The target is the ribosomal silencing factor RsfS from Chloroflexota: MVHGLINSLEEKKAEDVVLLDLKDIAIFTDYFIICSGTSNRMLNSLVRSVRETAKKKFNIIGKKEGEPQDGWITLDYGDVVVHIFSPKNRAYYQLEKLWEKGRLLLKLK

The starting antibody Fv, numbered sequentially along each chain: VH: QVQLVQSGAEVKKPGSSVKVSCKASGYTITKHGVHWVRQAPGQGLEWIGYISLDEDATEYNQNFKDKATITADESTNTAYMELSSLRSEDTAFYFCARYGRGGNYWGQGTTVTVSS VL: DIQLTQSPSSLSASVGDRVTMSCKSSQSPNNNPFLSKFTAWYQQKPGKAPKLLIYWADRLTSGVPSRFSGSGSGTDFTLTISSLQPEDIATYYCHQDFSGYTFGGGTKLEIK

The two are predicted to dock like this:
């Protein structure tokens, strides 16, 4: 599932895609997928692409929090949480640094 | 289903060591590591450390770095925590736990009593 | 590592009461607003292992009654029991796992 969601983000030109492995580290999930989109339209396109892939390929409906105008959207699929940021909010929140004990499995662009 | 079963209560003298076991069933210990937590009598919970066989890694709370040694045996699907140079303040209830989505799985706890 | 301070240390209430308890994390160097989001609540009954009730601030673990809820913002977060039941007698611990692994000091809940 992780690779399928990453592929859906890449197809929509998501920027700075990161996969963090949180197995044995976090109590709530196994993976973070973190990426950026440069506009509210792009953020919305990334959200739709991930949700469609999750439902169609893996038959799973996640919990969404946030809207494009918030600059940070989360899609919680249980084992995987997808974080979609504006570049400004990604730099402000520094989610990768907060979870630096996670294992970096993938970094694209 | 996932279960963690710990070894029985221990009574030890100061200066000795103890090794608590945590046997996993319902999954393989190479898939999910084991955390250790203590609870002194009438006190709260304190994280000790964890082992991940998949990552070949151990990590310790700084307060336990010279006190605890966490190991695992894949062939018996069992994790271990050894406490060295026991002192009376090491008297506590010791738990093993598995972290991960949808909940932790905890062992039943092991009482370690250190008295002369 | 981040320290967690719980209040009150003990609480007594009647069956049917709404019960609220608090947890406050120490500030990180950059005052990250995510701190309360990556928090959890455990219930521990006497002589038993802790049981995870709430993760990621407000998400119920499977099988946890809907009378339990969590909330949080910034460094402050709460656990609420909307209608206290006799089986809710326990000590409740907040926990964080993103900056080390720390537990709050606990809130002991008793029924009058």
């Amino acid at each position: 599932m992780v690779h399928g969601l990453i592929n859906s983000l890449e197809e929509k030109k998501a920027e700075d895609v990161v996969l963090l492995d949180l197995k044995d580290i976090a109590i709530f999930t196994d993976y973070f997928i973190i990426c950026s989109g440069t506009s509210n339209r792009m953020l919305n396109s990334l959200v739709r692409s991930v949700r469609e892939t999750a439902k169609k390929k893996f038959n799973i409906i996640g919990k969404k929090e946030g809207e494009p105008q918030d600059g940070w959207i989360t899609l919680d699929y249980g084992d995987v949480v997808v974080h979609i940021f504006s570049p400004k909010n990604r730099a402000y929140y520094q989610l990768e640094k907060l979870w630096e004990k996670g294992r970096l499995l993938l970094k694209l662009k | 289903q996932v279960q963690l079963v710990q070894s029985g209560a221990e009574v030890k003298k100061p200066g000795s060591s103890v090794k608590v076991s945590c046997k996993a069933s319902g999954y393989t210990i190479t898939k999910h590591g084991v955390h250790w937590v203590r609870q002194a009598p009438g006190q709260g919970l304190e994280w000790i450390g964890y082992i991940s066989l998949d990552e070949d890694a151990t990590e310790y709370n700084q307060n336990f770095k010279d006190k605890a040694t966490i190991t695992a045996d894949e062939s018996t699907n069992t994790a271990y925590m050894e406490l060295s140079s026991l002192r009376s303040e090491d008297t506590a209830f010791y738990f093993c736990a598995r972290y991960g989505r949808g909940g932790n799985y905890w062992g039943q706890g092991t009482t370690v009593t250190v008295s002369s | 590592d981040i320290q967690l301070t719980q209040s009150p240390s003990s609480l007594s209430a009647s069956v049917g009461d709404r019960v609220t308890m608090s947890c406050k994390s120490s500030q990180s160097p950059n005052n990250n607003p995510f701190l309360s989001k990556f928090t959890a609540w455990y219930q521990q009954k006497p002589g038993k292992a802790p049981k995870l009730l709430i993760y990621w601030a407000d998400r119920l673990t499977s099988g946890v009654p809907s009378r339990f809820s969590g909330s949080g913002s910034g460094t402050d977060f709460t656990l609420t029991i909307s209608s206290l039941q006799p089986e809710d007698i326990a000590t409740y611990y907040c926990h964080q796992d993103f900056s080390g692994y720390t537990f709050g000091g606990g809130t002991k809940l008793e029924i009058k």

Every structure and change in binding described here is predicted, not measured.

## Trial 1

Q: Is it worth putting aspartate in place of heavy Tyr50 (CDR-H2) and leucine in place of heavy Gly100 (CDR-H3)?

A: Probably not; predicted binding falls sharply. Tyr50 grazes target Asp24 and Ile25, and Gly100 skirts the loop around target Ile27. The mutant cannot be placed reliably. Aspartate may repel Asp24, or leucine may lack room.

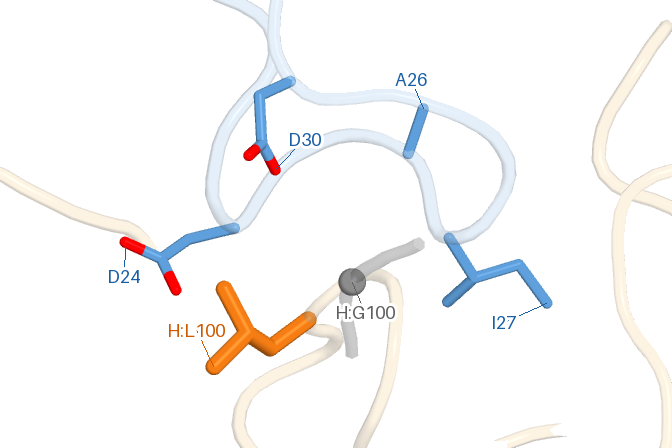
Leucine in place of heavy Gly100, with the old residue gray, the new orange, and target Asp24, Ala26, Ile27 and Asp30 blue. Throughout, dashed lines are the polar contacts of just the one model drawn; a bond that most other predictions lack is treated as absent in the text.

## Trial 2

Q: Suppose serine goes in place of light Pro33 (CDR-L1) and leucine in place of light Phe98 (CDR-L3). Is that an upgrade?

A: No, the prediction is a wash. Serine gives up proline's packing against target Tyr92 and Tyr93, while leucine, also hydrophobic, still meets target Leu98 and Trp99. The starting design remains the template for further mutations.

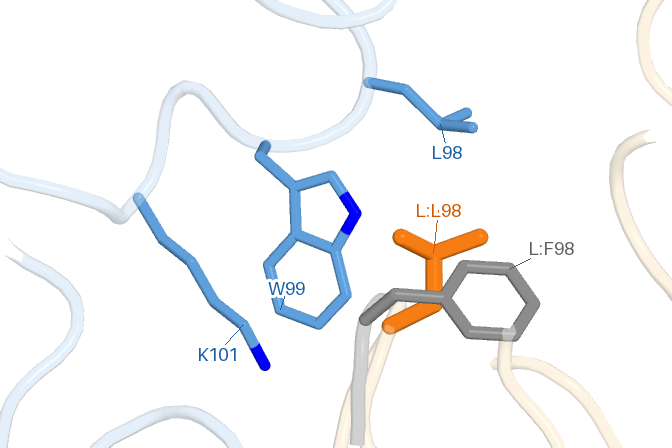
Leucine in place of light Phe98, near target Leu98, Trp99 and Lys101.

## Trial 3

Q: Gain, loss or no change from glycine in place of light Ala40 (CDR-L1)?

A: A large predicted loss. Alanine only brushes target Ile27, yet with glycine no dependable complex emerges. The missing methyl may help support the antibody's own structure.

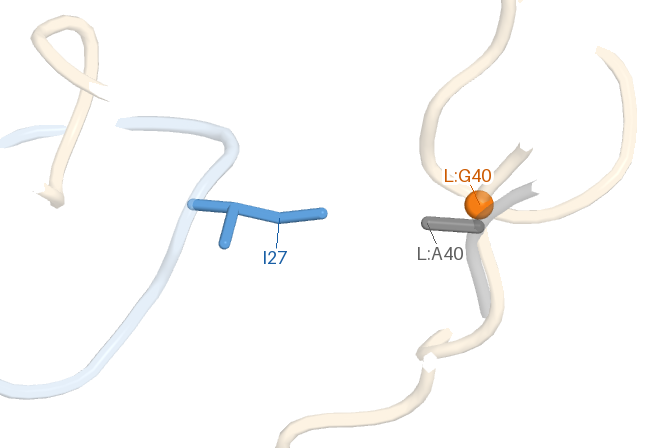
Glycine in place of light Ala40, near target Ile27.

## Trial 4

Q: Does leucine in place of heavy Arg101 (CDR-H3) strengthen the hold on the target?

A: No, modelled binding gets much weaker. Arginine lies against target Gly78 and Asp79, whereas the mutant's placement is uncertain. This acidic spot probably suits a long, positive side chain.

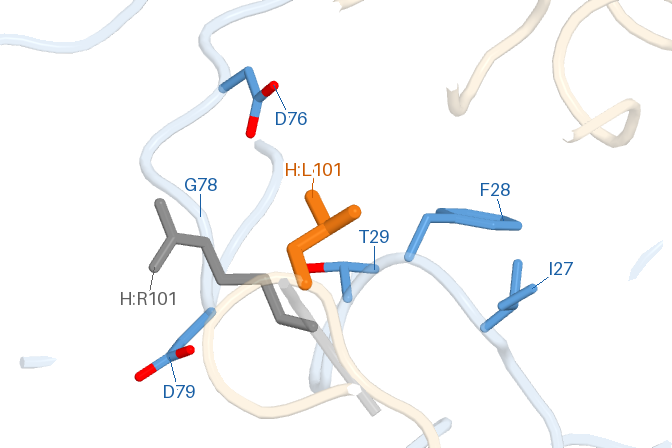
Leucine in place of heavy Arg101, near target Thr29, Gly78 and Asp79.

## Trial 5

Q: Is it worth trying arginine in place of heavy Gly103 (CDR-H3) with tyrosine in place of light Phe98?

A: Probably, yes; a gain is predicted, and this becomes the template. Where glycine made no lasting contact, arginine forms a salt bridge with target Asp30. Tyrosine keeps the packing on target Leu98 and Trp99, and heavy Arg101 gains a backbone hydrogen bond with target Ile27. Either mutation could be responsible.

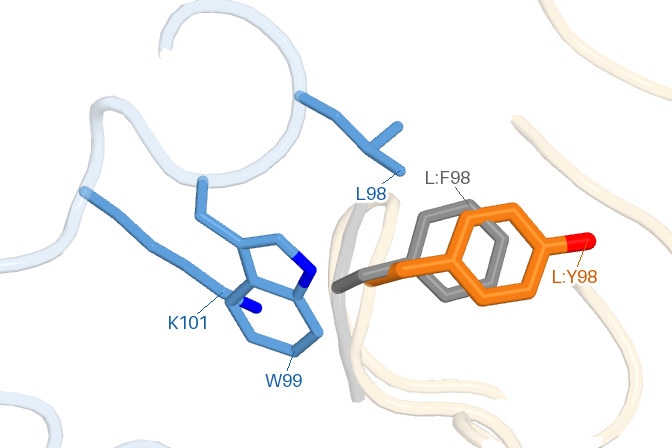
Tyrosine in place of light Phe98, near target Leu98, Trp99 and Lys101.

## Trial 6

Q: Would leucine in place of heavy Gly100, with valine in place of light Phe34 (CDR-L1), be an upgrade?

A: No, a severe predicted downgrade. In the template, Phe34 rests against target Trp72 and Gly100 grazes target Ala26 and Ile27; the mutant has no trustworthy arrangement. Leucine here also featured in trial 1, suggesting crowding, though it is never tested alone.

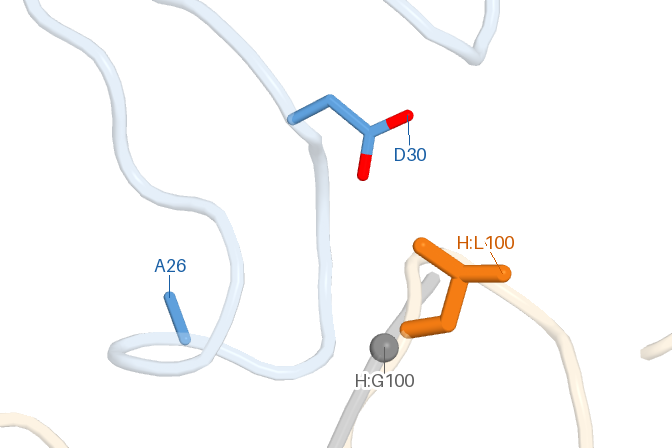
Leucine in place of heavy Gly100, near target Ala26 and Asp30.

## Trial 7

Q: Gain, loss or no change from serine in place of heavy Arg98 (CDR-H3) and tyrosine in place of light Pro29 (CDR-L1)?

A: A steep predicted loss. Proline's packing on target Leu98 gives way to a glancing touch on target Tyr93, and light Phe38 loses target Leu95 and Leu98. Neither residue at heavy 98 steadily contacts the target, so any effect there is probably indirect.

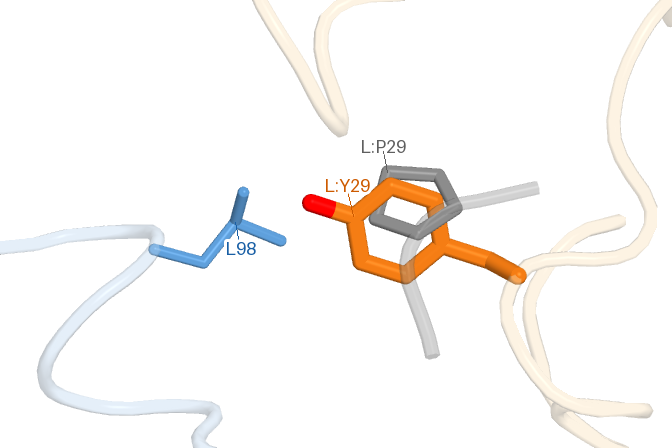
Tyrosine in place of light Pro29, near target Leu98.

## Trial 8

Q: Does glutamate in place of heavy Asp54 (CDR-H2), with asparagine in place of light Tyr55 (framework), strengthen binding?

A: Yes, in the prediction, and both mutations join the template. Asparagine still packs against target Phe28, and light Arg59 gains a hydrogen bond to that residue's backbone. Glutamate, however, trades a salt bridge with target Arg103 for proximity to negative Asp21, so the contacts only partly explain the gain.

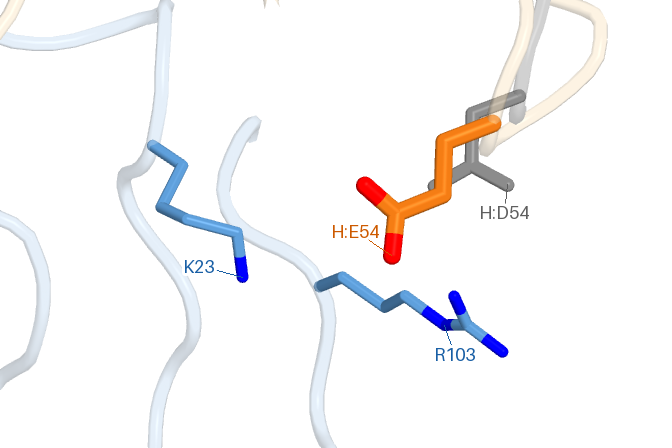
Glutamate in place of heavy Asp54, near target Lys23 and Arg103.

## Trial 9

Q: Is glutamine in place of heavy Glu54, with phenylalanine in place of light Tyr98, worthwhile?

A: Probably not; predicted binding drops heavily. Glutamine removes the like-charge pairing with target Asp21 and hydrogen-bonds to target Arg103, while phenylalanine keeps tyrosine's packing partners. Neither explains the drop, though light Pro29, Asn30 and Asp97 lose contacts elsewhere.

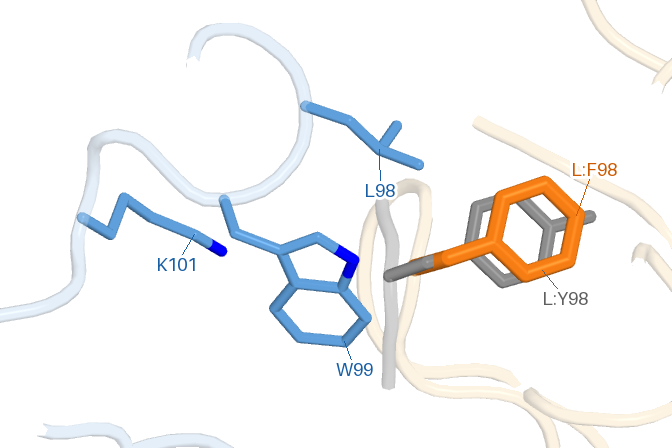
Phenylalanine in place of light Tyr98, near target Leu98, Trp99 and Lys101.

## Trial 10

Q: Suppose isoleucine goes in place of heavy Tyr99 (CDR-H3) and valine in place of light Tyr98. An upgrade?

A: No, a predicted downgrade. Heavy Tyr99 spans target Asp24, Ala26 and Ile27, but isoleucine reaches only Ile27. Valine still touches target Leu98 and Trp99, although light Gly100 loses its backbone hydrogen bond to target Lys101. Smaller, branched side chains may cover these surfaces less well.

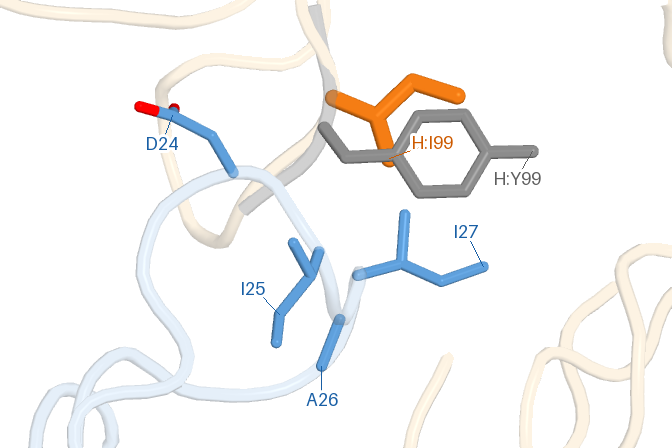
Isoleucine in place of heavy Tyr99, near target Asp24, Ile25, Ala26 and Ile27.

## Trial 11

Q: Gain, loss or no change from glycine in place of light Asn30 (CDR-L1) and arginine in place of light Tyr98?

A: A large predicted loss, with no reliable complex to inspect. Asn30 hydrogen-bonds to target Tyr92's backbone and packs against Tyr93, which glycine is ill equipped to do. Arginine may also sit poorly between hydrophobic Leu98 and positive Lys101 on the target.

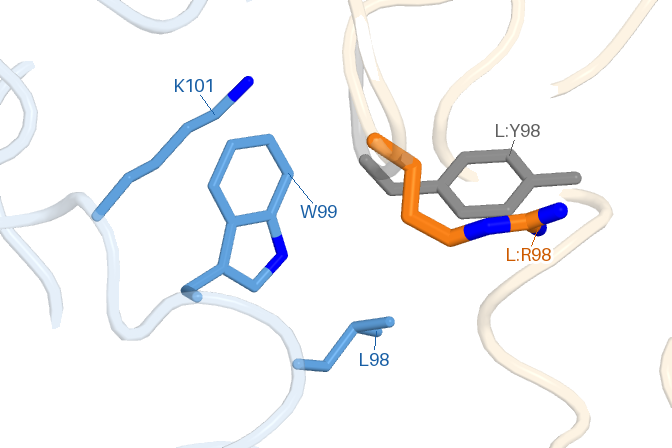
Arginine in place of light Tyr98, near target Leu98, Trp99 and Lys101.

## Trial 12

Q: Does leucine in place of heavy Arg103, with alanine in place of light Gly100 (CDR-L3), tighten the hold?

A: No, predicted binding is far weaker, and the mutant's position is unclear. Arginine only grazes target Asp30 in this template, but leucine cannot pair with that charge at all. Glycine's backbone hydrogen-bonds to target Lys101, perhaps in a conformation that alanine resists.

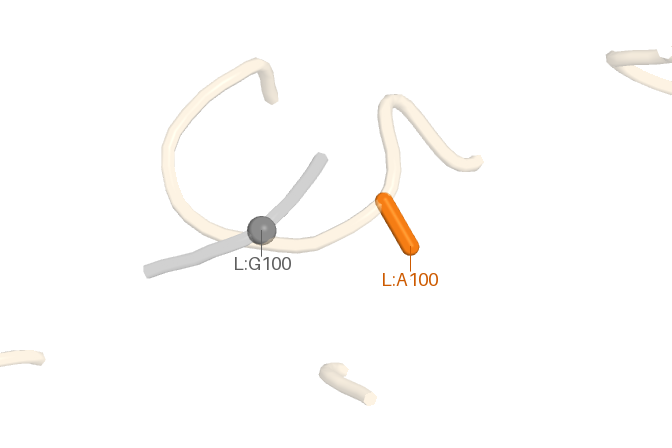
Alanine in place of light Gly100, with no target residue close enough to draw.

## Trial 13

Q: Is isoleucine in place of light Asp97 (CDR-L3) worth trying?

A: Probably not; a major fall in binding is predicted. Aspartate hydrogen-bonds to target Ile27's backbone, and its own backbone bonds to target Lys101. Isoleucine loses both bonds while packing against target Ala26, Phe28 and Trp99. Hydrophobic contact apparently cannot replace these polar anchors.

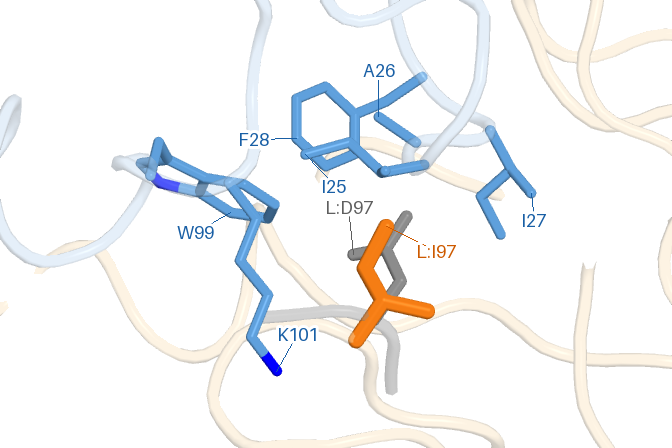
Isoleucine in place of light Asp97, near target Ala26, Ile27, Phe28, Trp99 and Lys101.

## Trial 14

Q: Would lysine in place of heavy Glu55 (CDR-H2) be an upgrade?

A: Yes, a predicted upgrade, and it becomes the template. Glutamate merely packs against target Arg103. Lysine keeps that contact, forms a salt bridge with target Asp21, packs on Ile25 and hydrogen-bonds to Lys23's backbone. Heavy Glu54 now pairs with target Lys23, plausibly offsetting the two lysines' like charges.

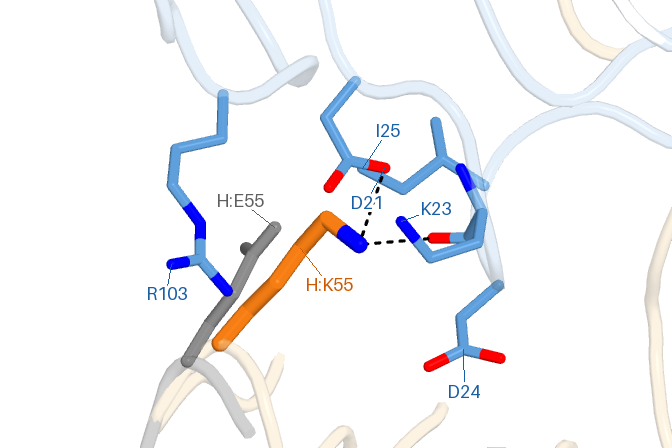
Lysine in place of heavy Glu55, near target Asp21, Lys23, Ile25 and Arg103.

## Trial 15

Q: Gain, loss or no change from glutamate in place of heavy Lys55 and asparagine in place of light Lys37 (CDR-L1)?

A: A heavy predicted loss, leaving no credible placement. The mutations remove the positive partners of target Asp21 and Glu65, respectively. Earlier templates form a complex with heavy Glu55, so losing Lys37 probably contributes.

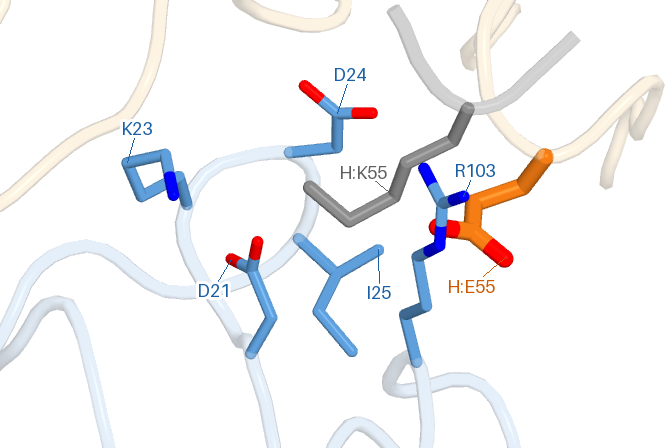
Glutamate in place of heavy Lys55, near target Asp21, Lys23 and Arg103.

## Trial 16

Q: Does isoleucine in place of light Phe34, with serine in place of light Asp97, strengthen binding?

A: No, computed binding weakens. Isoleucine still meets target Trp72. Serine keeps the backbone bond to target Lys101, but hydrogen-bonds to the backbone of Ile25 instead of Ile27 and leaves Phe28. Staying polar may explain why this setback is milder than trial 13's.

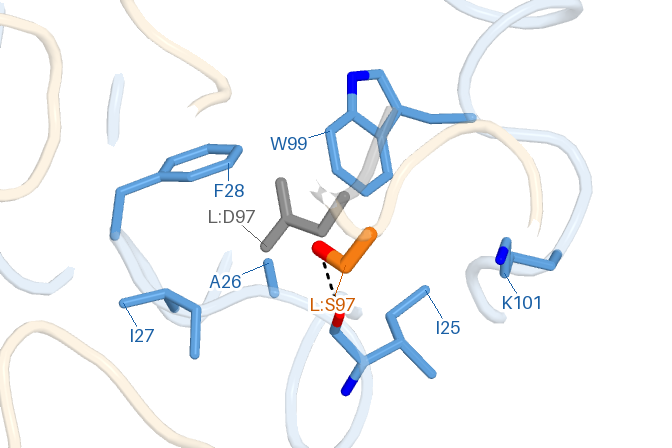
Serine in place of light Asp97, near target Ile25, Ile27, Phe28 and Lys101.

## What the target wants

The best design comes from trial 14 and is predicted to bind far better than the start. It carries heavy Glu54, Lys55 and Arg103 with light Asn55 and Tyr98: VH: QVQLVQSGAEVKKPGSSVKVSCKASGYTITKHGVHWVRQAPGQGLEWIGYISLEKDATEYNQNFKDKATITADESTNTAYMELSSLRSEDTAFYFCARYGRGRNYWGQGTTVTVSS VL: DIQLTQSPSSLSASVGDRVTMSCKSSQSPNNNPFLSKFTAWYQQKPGKAPKLLINWADRLTSGVPSRFSGSGSGTDFTLTISSLQPEDIATYYCHQDYSGYTFGGGTKLEIK

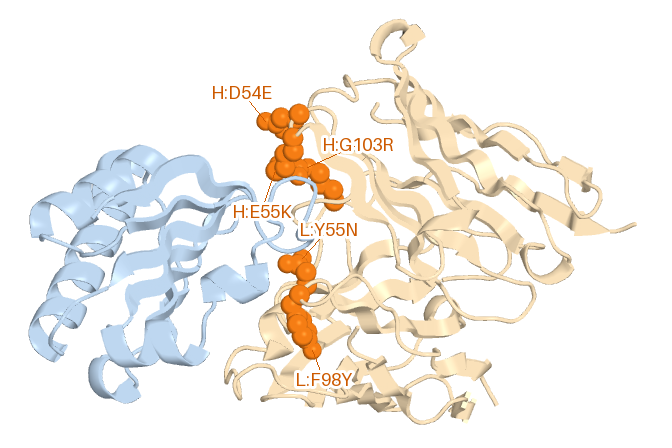
The final complex, with the target pale blue, the binder pale orange and the changed side chains as orange spheres.

The predictions favor positive side chains facing the target's acidic residues: heavy Lys55 at Asp21, heavy Arg101 at Asp79, heavy Arg103 at Asp30 and light Lys37 at Glu65. The target loop from Asp24 to Phe28 takes aromatic packing from heavy Tyr99 and hydrogen bonds to its backbone, notably from light Asp97. Target Leu98 and Trp99 suit hydrophobic cover from light Phe38 and light position 98, where the best design has tyrosine.

The single mutations argue against hydrophobic replacements for heavy Arg101 or light Asp97, and against glycine at light 40. Less certainly, since the evidence comes from pairs, the predictions favor keeping glycine at position 100 of both chains, preserving light Pro29 and Asn30, and avoiding arginine at light 98.